# A nanobody against a Gemmatimonadota acylphosphatase

The surface of this Gemmatimonadota acylphosphatase poses a problem of mixed chemistry, with aromatic and aliphatic side chains lying among charged ones. A binder has to cover nonpolar surface without stripping water from charges it cannot pair.

Target sequence: MESIHIEIRGRVQGVGFRWFVVEKAEELSLAGWVRNTSHGSVEIAAAGQRDALERFEAAMKPGPRGARVEEVRRLAAITPDSLPARFEIVR

Starting nanobody: QVQLVETGGGLVQAGGSLRLSCAASGNIFSINAMGWFRQAPGKQRELVAAINIDGSTNYADSVKGRFTISRDNTKGSVYLQMNSLKPEDTAVYYCAAEAPSSSRTTRLYWGRGTQVTVSS

Co-folded model of the target and the binder:
Amino acid sequence: MESIHIEIRGRVQGVGFRWFVVEKAEELSLAGWVRNTSHGSVEIAAAGQRDALERFEAAMKPGPRGARVEEVRRLAAITPDSLPARFEIVR
Amino acid sequence: QVQLVETGGGLVQAGGSLRLSCAASGNIFSINAMGWFRQAPGKQRELVAAINIDGSTNYADSVKGRFTISRDNTKGSVYLQMNSLKPEDTAVYYCAAEAPSSSRTTRLYWGRGTQVTVSS
Repeated sequence: MESIHIEIRGRVQGVGFRWFVVEKAEELSLAGWVRNTSHGSVEIAAAGQRDALERFEAAMKPGPRGARVEEVRRLAAITPDSLPARFEIVR
Repeated sequence: QVQLVETGGGLVQAGGSLRLSCAASGNIFSINAMGWFRQAPGKQRELVAAINIDGSTNYADSVKGRFTISRDNTKGSVYLQMNSLKPEDTAVYYCAAEAPSSSRTTRLYWGRGTQVTVSS
């Protein structure tokens, strides 16, 4: 079980982006969460198999159709076991 | 804990219209946002439209100007009016609702989907 902790910057806030993230995380059986930040970015923490996390992160770079992802940044590591098993939207 | 049921799908000729409905049951007053995804055969599921509790909306670029989302918060219902339909709109359409899973967290709840087929 590995984890990623990333921030996605660009034209990415809105119901559509967070819902895209949840849909991908559920498809790949990832634990974790997604939230909008107060600065207009989307923050994600996810845990699962290495290949699933790689596919997940690759999907975040183009994002959903209509989004404009400008940057994906790595954030401080999060322990995989601390993440919710069912992928959630948090505030 | 909400359950979602879609209706209104079917077969329609290009240029035609359909109206999809989705009824929520369960804890409907806790629903934050509602919306629609679609999945064509062999394609990834994609967001079509979403609507917040305050009425603000988000649309996929491919449907802007043709589709209109609306909701009835008292019934926990969301609707998708689809005009000027194209064969590319053929997909299974899924209702989604963002609602609490615990006192501090939310998740997406999904309907079973309704088929929309647009013939040329």

Nothing here is measured experimentally: the structures and the effects on binding are all computational predictions. Numbering is sequential along each chain and follows no antibody scheme. Each design is made from the baseline, the best sequence so far, and replaces it only by improving on it. The starting nanobody has no reliably modelled position on the target.

## The CDR1 and CDR3 loops

By the model's reckoning, G35W in CDR1 with S101N in CDR3 makes a weaker binder than the baseline. Neither sequence docks convincingly, so contacts cannot explain the loss. An indole needs far more room than glycine, but its effect is not isolated here.

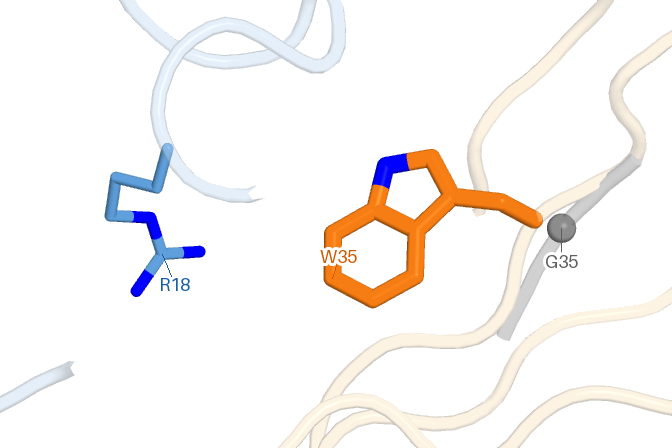
G35W near target Arg18, with the old binder laid onto the new pose; in the close-ups, old side chains are gray, new ones orange and target residues blue. The close-ups each come from a single predicted structure, whose polar contacts are dashed; the text follows the consensus of the predictions, so the two can differ.

For A33N in CDR1, we'd expect binding about on par with the baseline's. The amide offers hydrogen bonding that a methyl cannot, but the pose stays uncertain and we keep alanine.

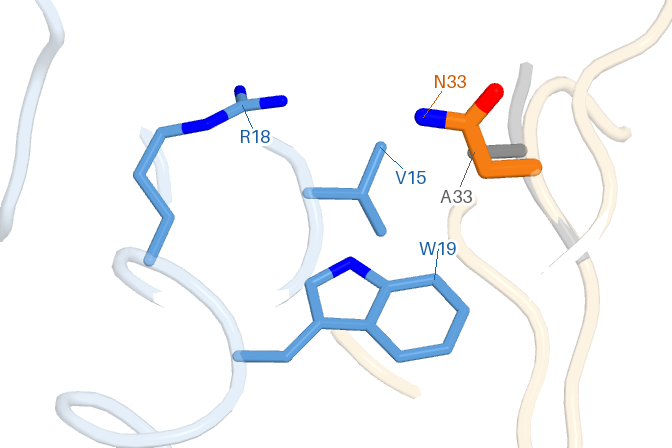
A33N with target Val15, Arg18 and Trp19.

With A33Y, the predicted verdict is impaired binding. Since asparagine is tolerated here, the larger ring may be hard to accommodate, though there is no dependable pose to check this against.

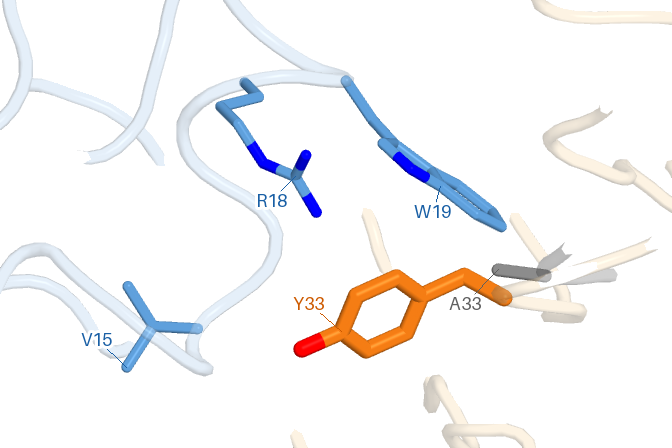
A33Y with target Val15, Arg18 and Trp19.

As a result of A96N, R107S and L108N, all in CDR3, predicted affinity falls. The loop trades a charge and two nonpolar side chains for neutral polar groups, and its placement remains unresolved.

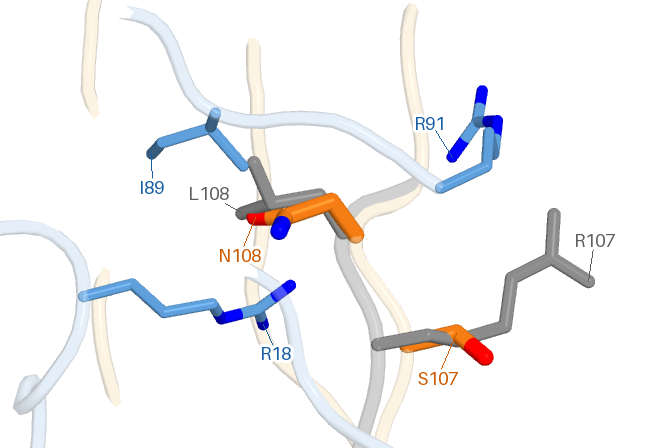
L108N and R107S with target Arg18, Ile89 and Arg91, the old binder laid onto the new pose.

The model makes G35Y in CDR1, with A96P and S101L in CDR3, a weaker binder. Again an aromatic replaces Gly35, but proline also constrains the backbone. With docking still uncertain, we cannot assign the cause.

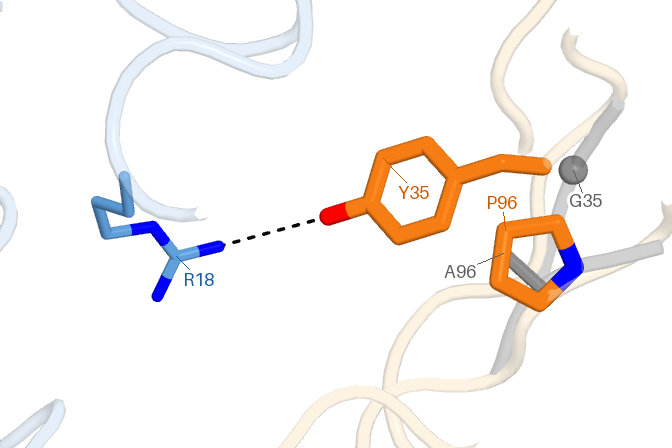
G35Y and A96P near target Arg18, the old binder laid onto the new pose.

For A33L in CDR1 with T105D and L108Y in CDR3, we'd expect weaker binding than the baseline's. Two larger side chains and a new carboxylate yield no trustworthy interface.

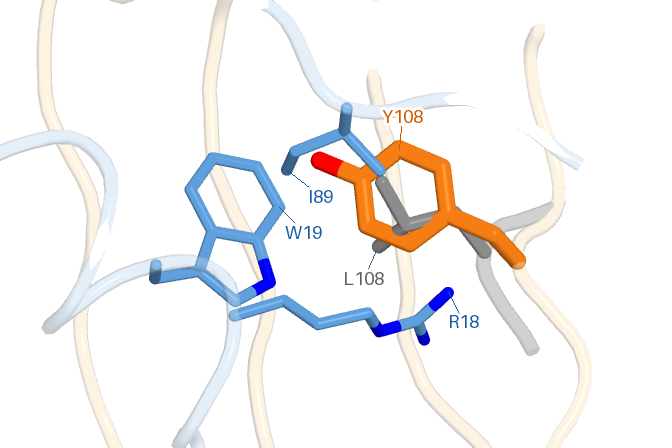
L108Y with target Arg18, Trp19 and Ile89, the old binder laid onto the new pose.

The computed verdict on M34Y in CDR1 with A96S in CDR3 is an impaired binder. The methionine usually points into a nanobody's core, so tyrosine might disturb the fold, but the uncertain pose offers no evidence.

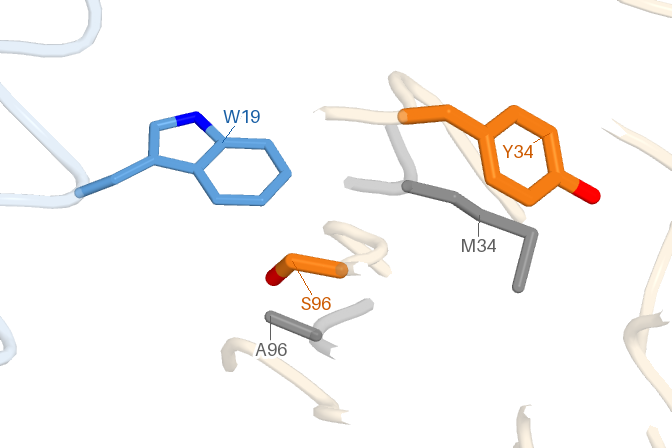
A96S and M34Y with target Trp19.

With L108R alone, predicted affinity drops. This suggests that leucine suits this CDR3 position better than a long cation, although no partner on the target can yet be identified.

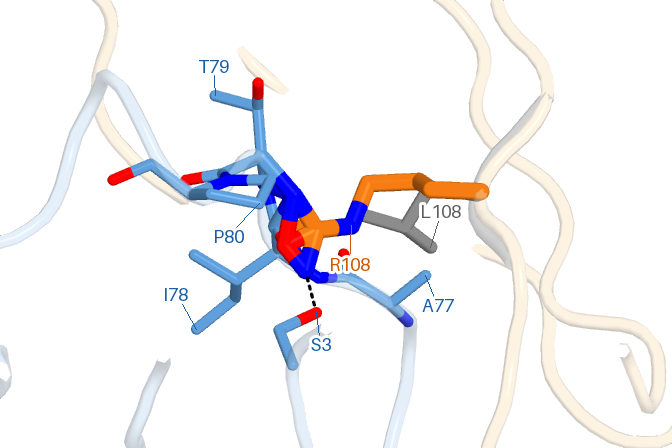
L108R with target Ser3, Ala77, Ile78, Thr79 and Pro80, the old binder laid onto the new pose.

By the model's reckoning, A50Q in CDR2 with T105E in CDR3 also binds more weakly. This is another loss involving an acid at 105, but again in company and without interpretable contacts.

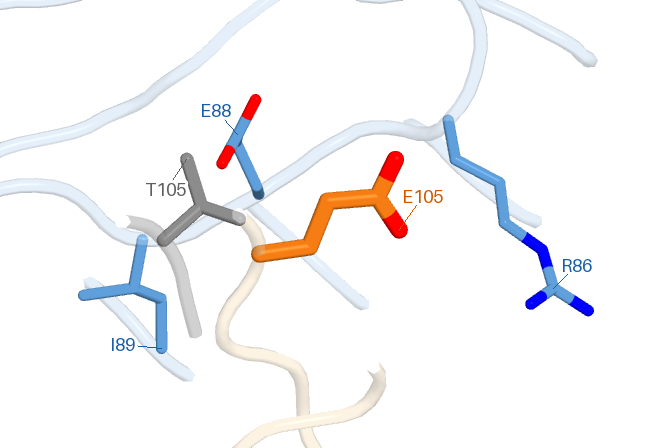
T105E with target Arg86, Glu88 and Ile89.

For E98L in CDR3, we'd expect binding to weaken. Leucine gives up glutamate's charge and hydrogen bonding, and neither model is firm enough to show which matters.

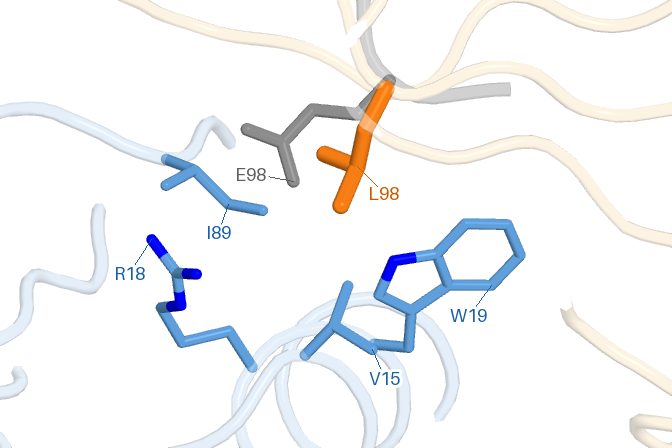
E98L with target Val15, Arg18, Trp19 and Ile89.

For A33R in CDR1 with L108R in CDR3, the predicted verdict is impaired binding. Docking remains unsettled, and since L108R is unfavorable alone, we learn little about Arg33.

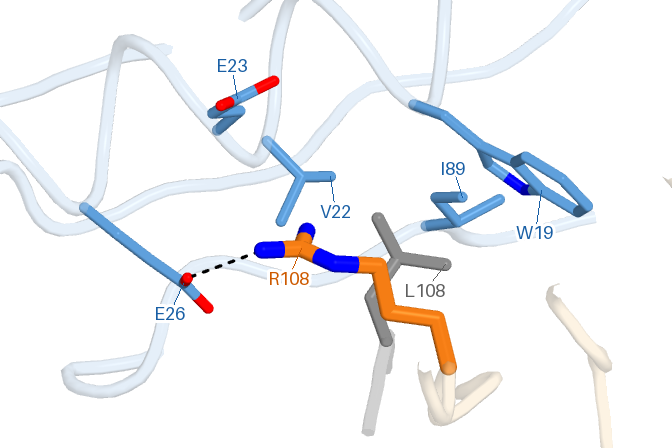
L108R with target Trp19, Val22, Glu23, Glu26 and Ile89.

## Binder positions 58 and 105

As a result of N58Y in CDR2 and T105R in CDR3, predicted affinity rises greatly, and both enter the baseline. We now have a credible pose. Binder Tyr58 lies against target Gly16, where the absence of a side chain lets a ring approach the backbone. Binder Arg105 forms a salt bridge with target Glu88 and rests against it and Val90. Either substitution, or both, could account for the gain.

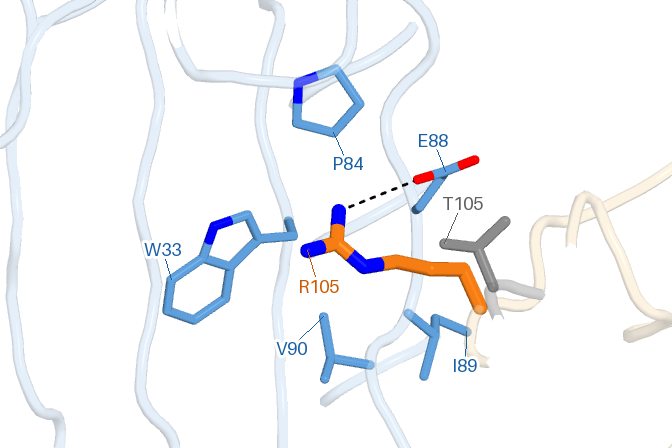
T105R with the target's Trp33, Pro84, Glu88, Ile89 and Val90.

The model finds Y58T a far weaker binder than this new baseline. Threonine holds no steady contact where tyrosine covered target Gly16, and binder Ala50 also loses its contact with target Trp19. The ring probably helps seat the neighboring surface, a job for which threonine seems too short. Tyr58 stays.

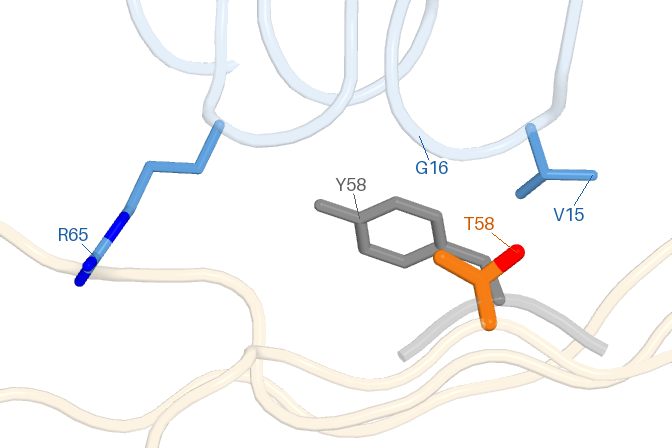
Y58T with target Val15, Gly16 and Arg65.

## Around the target's Trp19

For A33L in CDR1, Y58I in CDR2 and A97W in CDR3, we'd expect much weaker binding. In the baseline, binder Ala33 sits against the helix residue Trp19, Ala97 only grazes it, and Tyr58 covers target Gly16. The variant no longer docks reliably. Losing the tyrosine could suffice, given Y58T, but the added bulk may also crowd the indole.

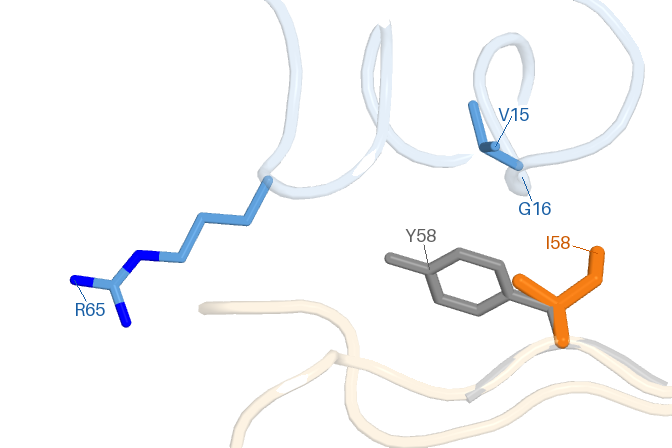
Y58I with target Val15, Gly16 and Arg65, the variant laid onto the earlier design's pose.

The computed verdict on A33S in CDR1 with L108D in CDR3 is a severely impaired binder. Both original residues touch target Trp19, and Leu108 also meets Val22; after substitution, the pose becomes uncertain. Burying a carboxylate on that nonpolar patch should be costly. That fits the earlier loss with L108R, though serine's share is unknown.

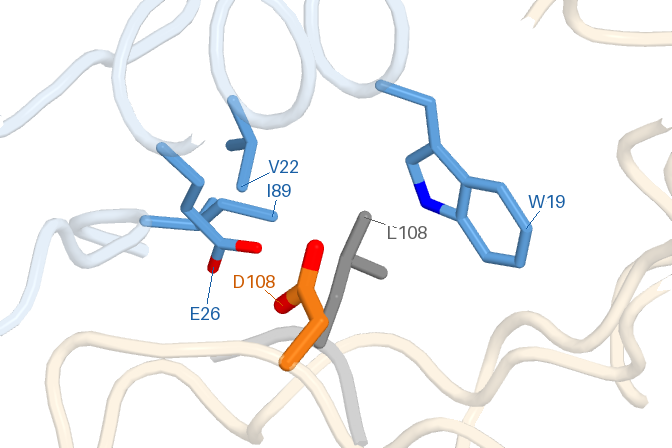
L108D with target Trp19, Val22, Glu26 and Ile89, the variant laid onto the earlier design's pose.

## CDR2 and the CDR3 edge

With A50F in CDR2 and R105G and T106E in CDR3, predicted affinity increases, and all three are carried forward. Where binder Ala50 touched only target Trp19, phenylalanine reaches Gly16 too, plausibly filling space between them. Gly105 gives up arginine's salt bridge and packing but hydrogen bonds to target Glu88 through its backbone.

Binder Glu106 keeps threonine's main-chain hydrogen bond with target Ile89 and turns a packing contact with Arg91 into a salt bridge. Elsewhere, binder Tyr58 gains a hydrogen bond to the target's Val15 backbone, and binder Ser103 gains one to Glu88. We cannot divide the credit, but Arg105 is evidently dispensable in this combination.

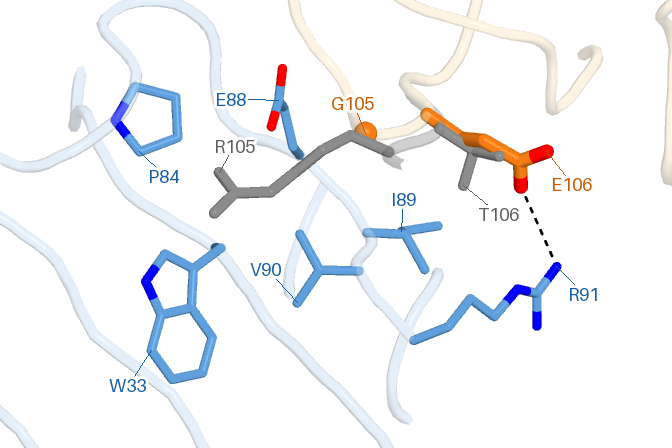
R105G and T106E with the target's Trp33, Pro84, Glu88, Ile89, Val90 and Arg91.

By the model's reckoning, reverting that CDR3 position with E106T gives a stronger binder, which becomes the baseline. The salt bridge to target Arg91 goes, while the backbone bond with Ile89 persists. Binder Ser102 now hydrogen bonds to target Glu88 in place of Ser103 and Gly105.

Threonine's β-branching may favor an extended backbone, and an exposed salt bridge may barely repay its desolvation. The preceding gain therefore seems to come from A50F, R105G or both.

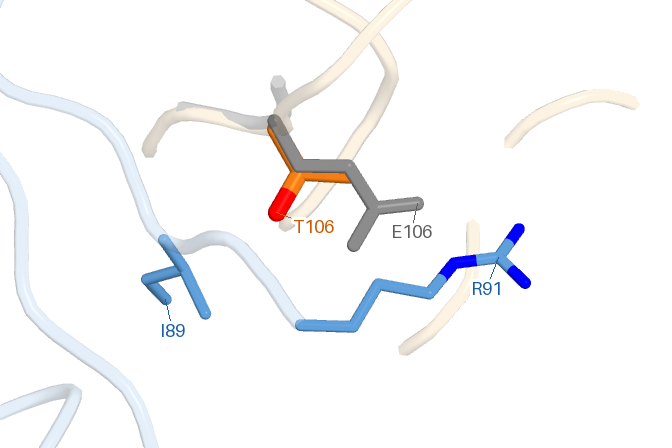
E106T with target Ile89 and Arg91.

For E98L with R104M, both in CDR3, we'd expect far weaker binding. Binder Glu98 hydrogen bonds to target Trp19 and nestles against it and Ile89, whereas Arg104 only brushes Ile89 and Val90. The variant has no dependable pose. Leucine cannot accept a hydrogen bond from the indole, and E98L was also unfavorable alone, so it is the likelier cause, although R104M may contribute.

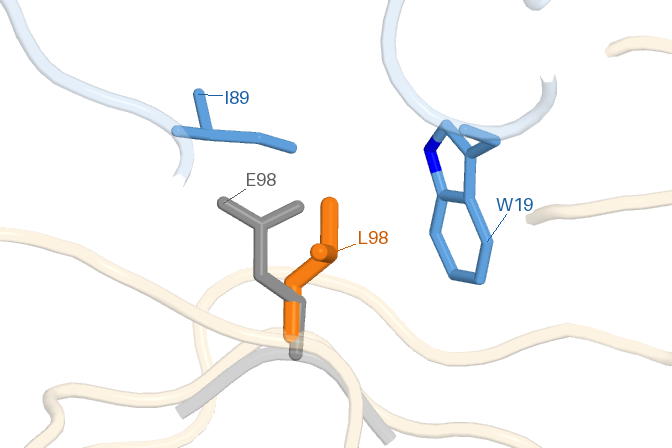
E98L with target Trp19 and Ile89.

## What this target wants

The best design overall is the E106T revertant, which differs from the start by A50F, N58Y and T105G. It has a confidently modelled interface and is predicted to bind far better than the starting nanobody.

Final sequence: QVQLVETGGGLVQAGGSLRLSCAASGNIFSINAMGWFRQAPGKQRELVAFINIDGSTYYADSVKGRFTISRDNTKGSVYLQMNSLKPEDTAVYYCAAEAPSSSRGTRLYWGRGTQVTVSS

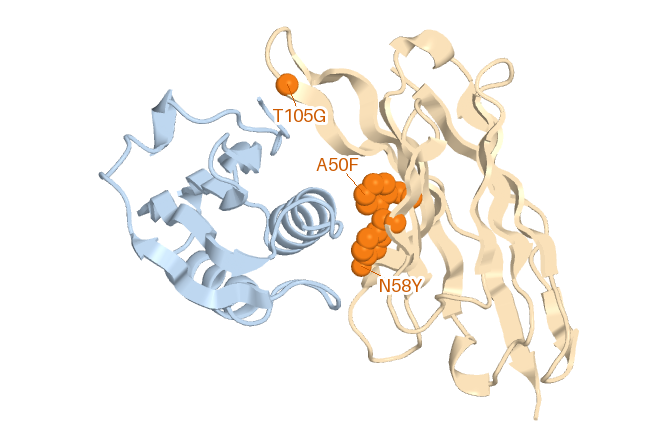
The final complex, with the target pale blue, the binder pale orange and side chains that differ from the start as orange spheres.

The predictions favor a largely nonpolar enclosure for target Trp19, built from binder Ala33, Phe37, Leu47, Phe50, Ala96 and Leu108, with Glu98 supplying a hydrogen bond. Over target Gly16 they favor aromatic rings. The evidence is clearest for binder Tyr58, which in the final model also touches target Val15 and hydrogen bonds to the Arg65 backbone. Phe50 fits the same picture but is never tested alone.

Along the target's C-terminal segment, the favored contacts are neutral hydrogen bonds, from binder Ser101 and Ser102 to Glu88 and from the Thr106 backbone to Ile89, with glycine acceptable at 105. The framework meets the helix: binder Phe37, Arg45 and Trp110 lie against target Glu23, Trp110 hydrogen bonds to Glu26, and Gln44 to Lys24. Those framework positions are untested, as is a lone substitution of binder Arg107, which sits near the like charge of target Arg86.

The predictions argue against losing the ring at 58, putting a charge at 108, replacing Glu98 with leucine or placing a large aromatic at 33. Nor do they reward salt bridges for their own sake: the best design does without both of those gained at 105 and 106.